A minibinder against a Bacillales polysaccharide deacetylase

Our target was a polysaccharide deacetylase from Bacillales, or possibly one domain of it. The site was a stretch of loops and helices offering hydrophobic side chains, exposed backbone and a few acidic groups.

The target sequence: MIIHNLSPNKKSVTLTFDDGPSKVLPQLLDILKHHEVQATFFWQSRLLYAARPWRRVLDDGHVIGTHSFKHRNLLQLSYEEQYEDIQKSVTHIESTTGTPIIYFRPPFGNFNADTVKAANALGLTTIMWRIASMDWELKNNPDQIIQYVVDNLEDGAIILLHELEQTVTILPQLIQAIKKQGYHFSVLQNKK

The starting binder, 63 residues long: MSEVEKKFRRVMFEGFGFTSETFRALLRRYKREYGEGVDEREFIKFLNKAHARMLEDFSEALQ

Co-folded model of the target and the binder:
């Protein structure tokens, strides 16, 4: 199953952050807590070690999904290689954090039928997005991130962001702009 | 290809998972509908809609 937006729910949107855990994670968590927002993080499992603030992520009510082990382009892999890569990533995150992992986002947004089959076989739901923030391209013009998100807001939208310095810089203003449009924030539900 | 178009080609691969071939097809469709000049805000709206449609079509094909 592939999900790129959620069912309409009283004008709610979901913030998602790819490519962590990163050095900016503590700053992102501070901002989210200050604004009373929960989010979903898709982590490359190779970047997760015990000293990352993963406990704080869980304690604050955020959700963790996997973004593969090391962000390979899965389209270059066989089914078996995709399965092993995704399984390795889930096993590592679960063993480090103790939280079940039920969400997967493919690196680069690249997937084929084998990707979806492998994720399903591992009990994972494949999560795409409805709104690309463009934050990875906007290091030198971060205010544009807000415009690209706000222009496309709709109830249930899953918003693609990344754990980046420019994203940290504008996140308070992005949250306020979304609230000003009458939206609430949700997380992917942690149930199977 | 203009500088705006080169920017969006790079962005499309990294953020939407589109191949260069798919990007060129979407760009041709955009220009046919909206003209040769590419407005960045309108093009990203177009791309978000195209991405959602492709995901829906893929999901239907898996059934």
């Amino acid at each position: 199953m592939i999900i790129h937006n959620l069912s309409p729910n009283k004008k709610s949107v979901t913030l998602t952050f790819d490519d962590g855990p990163s050095k900016v994670l503590p700053q992102l968590l501070d901002i989210l807590k200050h604004h009373e927002v929960q989010a979903t993080f898709f982590w490359q499992s190779r970047l997760l070690y015990a000293a990352r603030p993963w406990r704080r992520v869980l304690d604050d009510g955020h959700v963790i999904g996997t973004h593969s082990f090391k962000h390979r382009n899965l389209l270059q892999l066989s089914y078996e290689e995709q399965y092993e890569d995704i399984q390795k990533s889930v096993t590592h995150i679960e063993s480090t954090t103790g939280t079940p992992i039920i969400y997967f986002r493919p690196p680069f947004g690249n997937f084929n039928a084998d990707t979806v089959k492998a994720a399903n076989a591992l009990g994972l739901t494949t999560i795409m997005w409805r709104i690309a923030s463009m934050d990875w391209e906007l290091k030198n013009n971060p205010d544009q991130i807000i415009q690209y998100v706000v222009d496309n807001l709709e109830d249930g939208a899953i918003i693609l962001l990344h754990e980046l310095e420019q994203t940290v810089t504008i996140l308070p203003q992005l949250i306020q702009a979304i609230k000003k449009q009458g939206y609430h924030f949700s997380v992917l539900q942690n149930k199977k | 290809m203009s500088e705006v178009e080169k920017k969006f080609r790079r962005v499309m691969f990294e953020g939407f998972g589109f191949t260069s071939e798919t990007f060129r097809a979407l760009l041709r469709r955009y220009k046919r509908e909206y003209g040769e000049g590419v407005d960045e805000r309108e093009f990203i709206k177009f791309l978000n809609k195209a991405h959602a449609r492709m995901l829906e079509d893929f999901s239907e094909a898996l059934q």

Every structure and every change in binding here was computed, and none was measured. Each step mutated the baseline, the best binder up to that point, beginning with the starting design.

1. We began with Gly17 to Ser and Ala52 to Tyr. Gly17, in the binder's loop, shared a backbone hydrogen bond with target Phe108; Ala52, in helix 3, grazed target His4 and Arg130. The pair was predicted to reduce affinity. Ser17 hydrogen-bonded to target Asn110 and Tyr52 rested against His4 and Arg130, but the binder shifted, suggesting that these contacts came at a cost to overall fit.

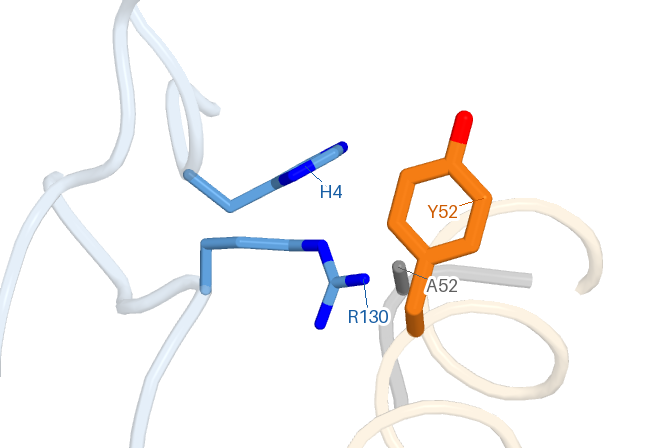
Ala52 to Tyr beside target His4 and Arg130, with the old side chain gray, the new one orange and target residues blue. In every panel, a dashed line is a polar contact in that particular model; the description keeps to bonds found in a majority of the models.

2. Next came Phe13 to Val and Asn48 to Arg. Phe13, in helix 1, brushed target Asn73, Phe108 and Asn110; Asn48, in helix 3, made backbone-mediated hydrogen bonds with target Arg130 and Ala132. Predicted binding deteriorated sharply versus the baseline. No reliable pose emerged, perhaps because arginine was too long for asparagine's place.

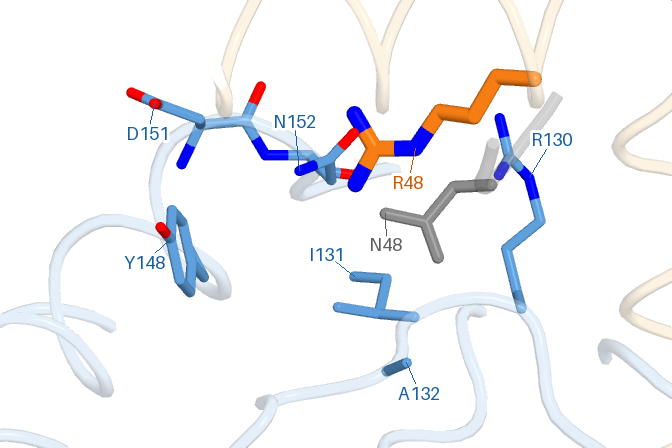
Asn48 to Arg, overlaid on the earlier pose, near target Arg130 and Ala132.

3. Arg41 to Thr and His51 to Val both altered helix 3. Arg41 touched target Gln147 and formed a salt bridge with Asp151, while His51 leaned on target Trp129. With both in place, the modelled binder fell far short of the baseline. It shifted, Thr41 hydrogen-bonded to target Gln144, and Val51 found no stable partner. Losing histidine's ring packing may have contributed.

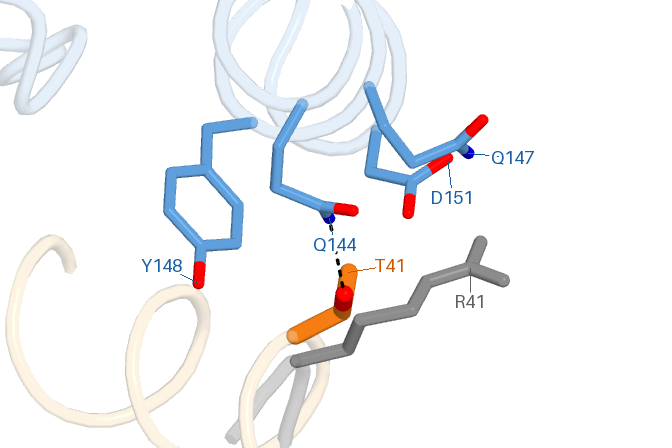
Arg41 to Thr among target Gln144, Gln147, Tyr148 and Asp151.

4. Further along helix 3 came Leu55 to Trp and Phe58 to Val. Leu55 nestled against target His4, Phe111 and Met128, and Phe58 against target Ile2, Phe111, Asn112 and Ala113. The change greatly reduced predicted affinity. The binder could not be placed confidently; tryptophan may have overfilled leucine's space.

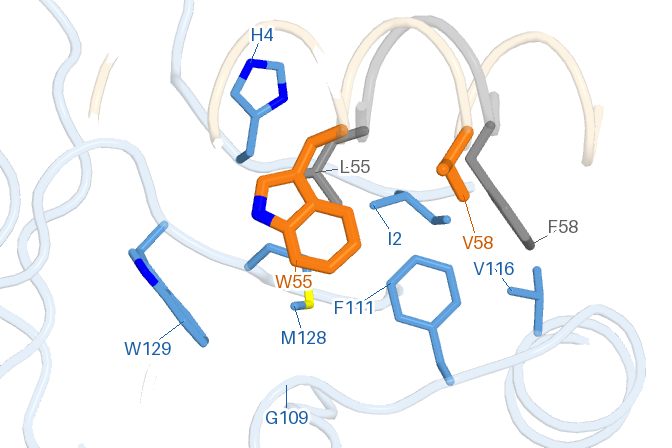
Leu55 to Trp and Phe58 to Val near target His4, Phe111 and Met128.

5. This step paired Gly15 to Glu with Asn48 to Met. The loop glycine lightly touched target Trp129, Trp136 and Leu160, while Asn48 bonded to target Arg130 and Ala132. Computed binding deteriorated steeply, leaving no dependable pose. Methionine lacked the hydrogen-bonding amide and glutamate may have restricted the loop, so either could have been responsible.

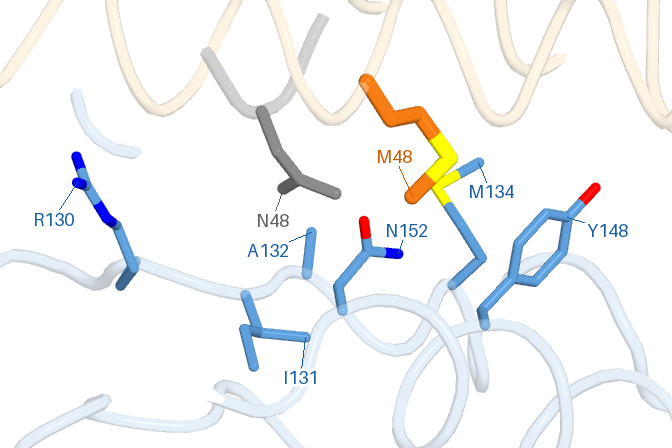
Asn48 to Met near target Arg130, Ala132 and Met134.

6. Leu55 to Lys and Glu56 to Lys replaced neighbors that both contacted target His4, with the leucine also reaching Phe111 and Met128. In the prediction, this binder badly underperformed the baseline. Its placement was uncertain, plausibly because burying a charge against hydrophobic side chains was costly.

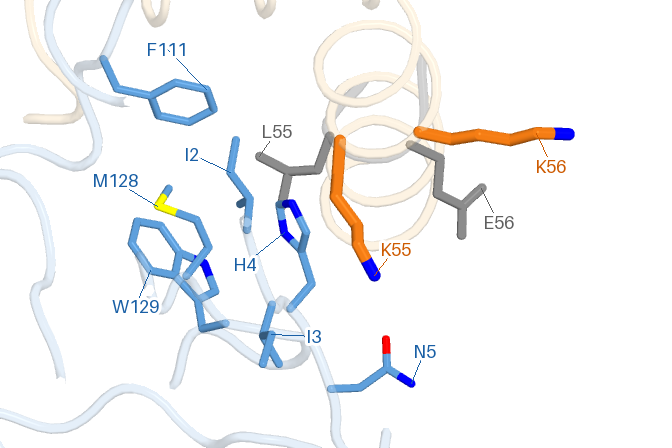
Leu55 to Lys and Glu56 to Lys near target His4, Phe111 and Met128.

7. Arg10 to His came with Asn48 to Gly. Arg10, in helix 1, formed a salt bridge with target Glu137, and Asn48 held the backbone of target Ala132. The variant was predicted to be strongly affinity-reducing. No trustworthy arrangement emerged, and removing either polar side chain could have mattered.

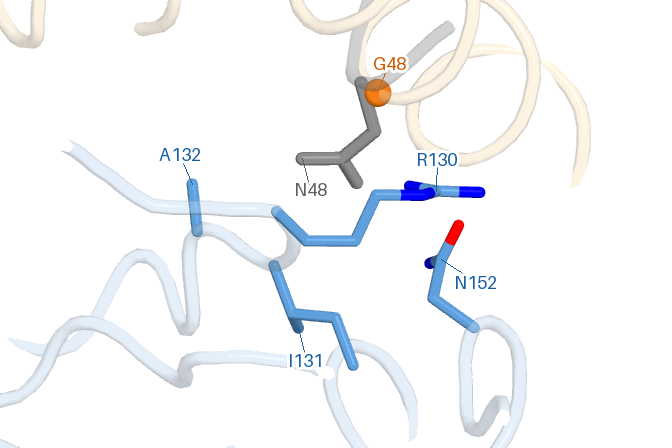
Asn48 to Gly near target Arg130, Ile131 and Ala132.

8. Then came Gly17 to Tyr and Leu62 to Phe. Gly17 bonded to the backbone of target Phe108; Leu62, near the binder's end, touched target Ala113 and Val116. Predicted binding held about steady, and the baseline stayed. In a shifted pose, Tyr17 met target Phe111 and Met128, and Phe62 met target Asn112 and Ala113. This packing possibly offset helix 1 contacts lost at target Met134 and Glu137.

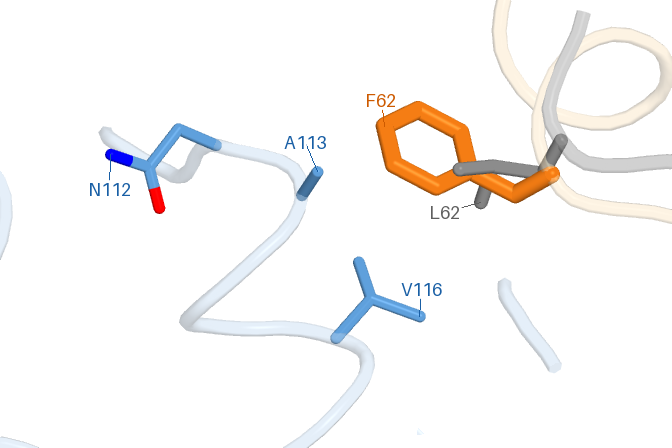
Leu62 to Phe beside target Asn112, Ala113 and Val116.

9. Asn48 to Asp and Leu55 to Glu put acids where the binder had met target Ala132 and Phe111, respectively. With these mutations, the modelled binder trailed the baseline by a wide margin and had no convincing pose. Aspartate's side chain could not donate a hydrogen bond, and glutamate probably suited the hydrophobic patch poorly.

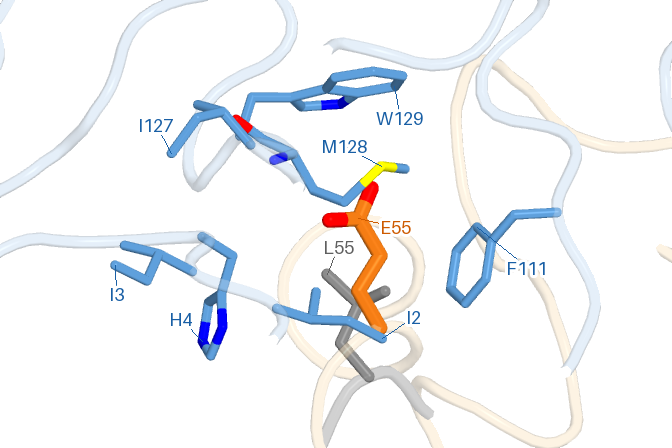
Leu55 to Glu, overlaid on the earlier pose, near target His4, Phe111 and Met128.

10. Glu40 to Lys and Arg41 to Gly changed the beginning of helix 3. Glu40 hydrogen-bonded to target Tyr148, and Arg41 paired with target Asp151. The computed effect was a loss of affinity. Both replacements merely skimmed Tyr148, and helix 1 lost contacts too, suggesting a looser hold on the site.

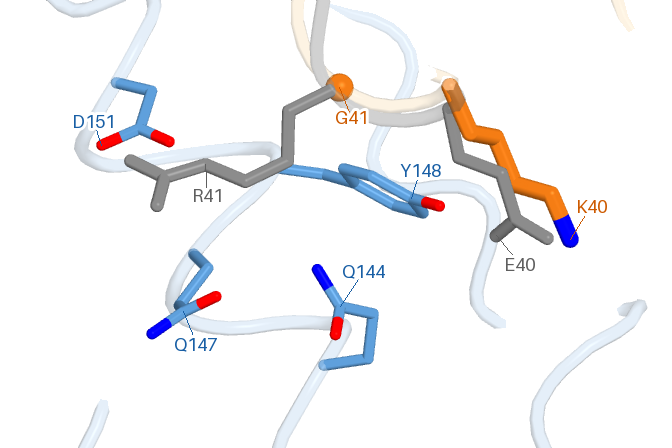
Glu40 to Lys and Arg41 to Gly near target Gln147, Tyr148 and Asp151.

11. Glu14 to Asp accompanied Asn48 to Glu. Glu14, in helix 1, sat near the like charge of target Glu137, while Asn48 bonded to target Arg130 and Ala132. Predicted binding deteriorated greatly, with no reliable placement. Every Asn48 replacement had fared this way, pointing to a need for its short, neutral amide, although none was tested alone.

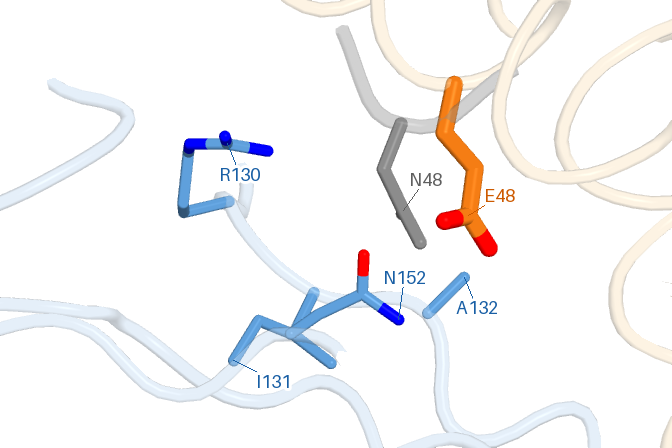
Asn48 to Glu, overlaid on the earlier pose, near target Arg130 and Ala132.

12. We turned to Phe13 to Leu and Phe16 to Tyr. Phe13 had only glancing contacts, and Phe16, in the loop, lay against target Ala132. This binder was predicted to outbind the baseline and replaced it. The pose shifted: Leu13 made a backbone hydrogen bond with target Ala113, and Tyr16 made one with target Phe111 while also touching Met128. Better backbone pairing may explain the gain.

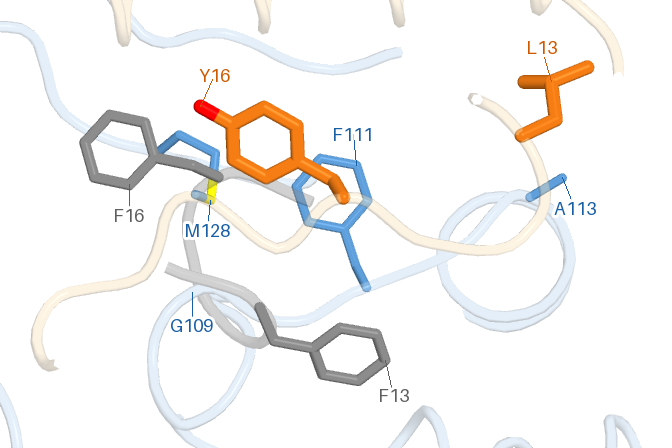
Phe13 to Leu and Phe16 to Tyr, with the old binder overlaid on the new pose, near target Phe111, Ala113 and Met128.

13. On that background came Arg41 to Lys and Phe58 to Ser. Arg41 bridged to target Asp151, and Phe58 covered target Ile2, Phe111 and Asn112. The pair enhanced predicted affinity and was carried forward. Lys41 kept target Gln147 but lost the bridge, and Ser58 kept only Phe111. The binder moved again, trading the backbone bonds of Leu13 and Tyr16 for bonds from Val11 and Met12 to target Asn110. The mutated residues' own contacts did not explain the improvement.

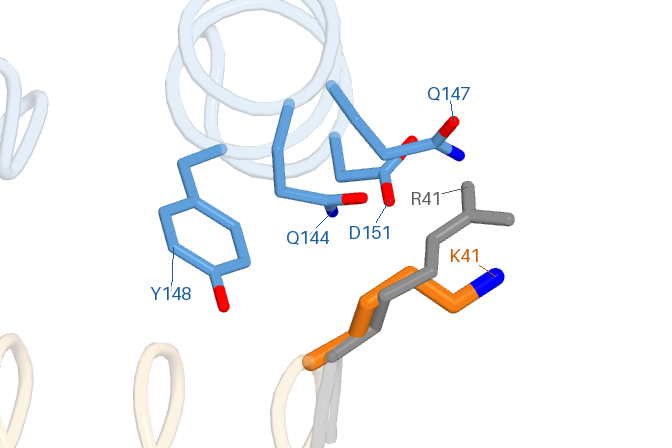
Arg41 to Lys near target Gln147, Tyr148 and Asp151.

14. Met12 to Ala and Ser20 to Glu followed. Met12, in helix 1, contacted target Gly109, Asn110 and Trp129; Ser20, in helix 2, hydrogen-bonded to target Glu137. With both in place, the binder was expected to underperform the baseline severely. The pose changed, and neither new residue held a lasting contact. Lost methionine packing or repulsion from Glu137 could have been the cause.

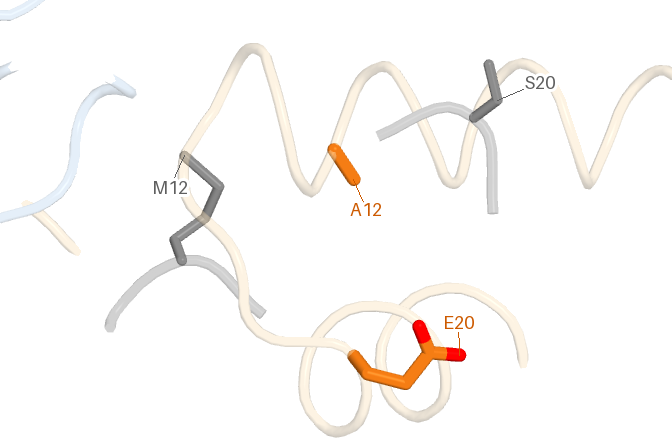
Met12 to Ala and Ser20 to Glu, with the old binder overlaid on the new pose.

15. Back in helix 3 were Ile44 to Thr and Ser59 to Phe. Ile44 pressed against target Met134 and Tyr148, while Ser59 scarcely reached target Ile2. The variant was computed to reduce affinity greatly. Both positions kept the same partners, so their contacts explained little, though polar threonine may have filled the hydrophobic space less well.

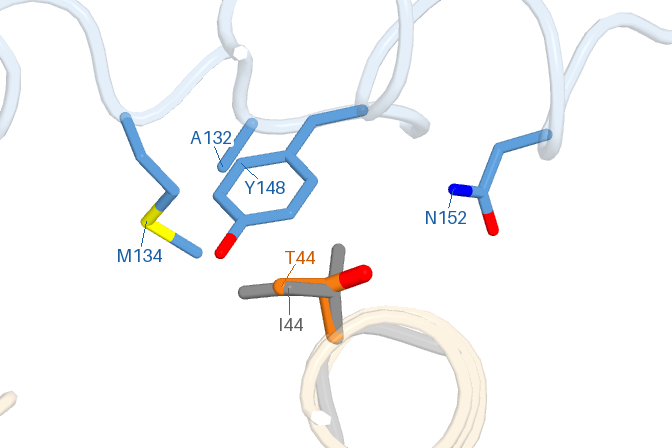
Ile44 to Thr beside target Met134 and Tyr148.

16. This step combined Tyr16 to Asn with Lys41 to Arg. Tyr16 by now only brushed target Asn110, and Lys41 touched target Gln147. Predicted binding improved over the baseline, and both mutations were kept. Asn16 hydrogen-bonded to target Asn73, while Arg41 reached target Tyr148 and restored the salt bridge with Asp151. Either or both may have helped.

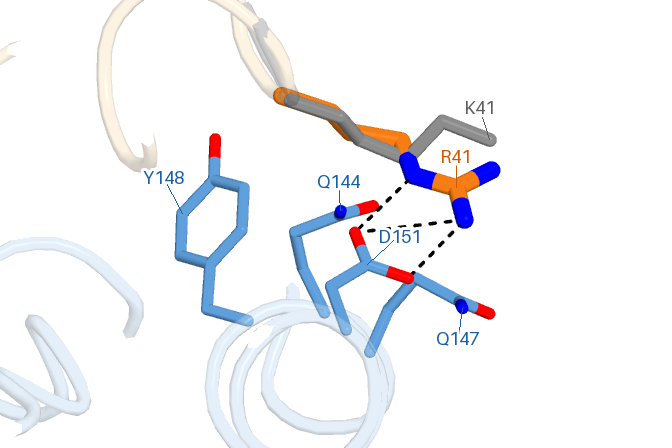
Lys41 to Arg near target Gln147, Tyr148 and Asp151.

The design from step 16 was the best overall, ranking far above the start in predicted binding, with a confidently modelled interface. Its net mutations were Phe13 to Leu, Phe16 to Asn and Phe58 to Ser.

Its sequence: MSEVEKKFRRVMLEGNGFTSETFRALLRRYKREYGEGVDEREFIKFLNKAHARMLEDSSEALQ

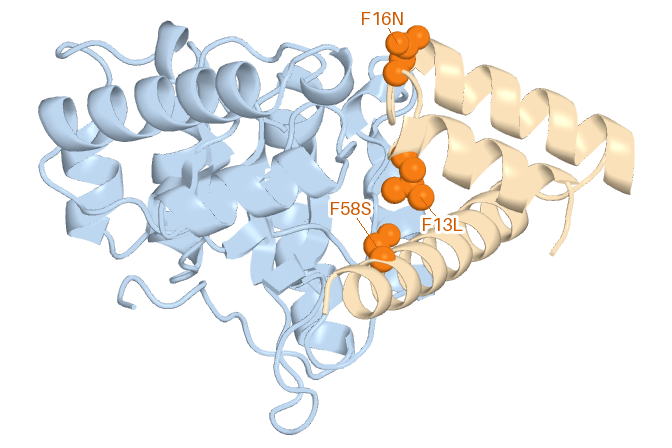
The final complex, with the target pale blue, the binder pale orange and side chains that differ from the start as orange spheres.

So what did this target want? Along binder helix 3, the predictions favored a short amide at Asn48 for the target backbone, aliphatic Ile44 against target Met134 and Tyr148, and aliphatic Leu55 against target Phe111 and Met128. They also favored the ring of His51 beside target Trp129 and a positive residue at 41 near target Asp151, while small serine sufficed at 58.

Elsewhere, the favored binder set hydrophobic Met12 and Leu13 against target Gly109 and Phe111, and polar Asn16 against target Asn73. Aromatic Phe18 lay among target Trp129, Met134 and Trp136, and Ser20 and Arg24 engaged target Glu137.

The predictions argued against replacing Asn48, putting charge or great bulk at 55, making 44 polar, trimming Met12 or placing an acid at 20. Because mutations always came in pairs, each of those preferences remained an inference.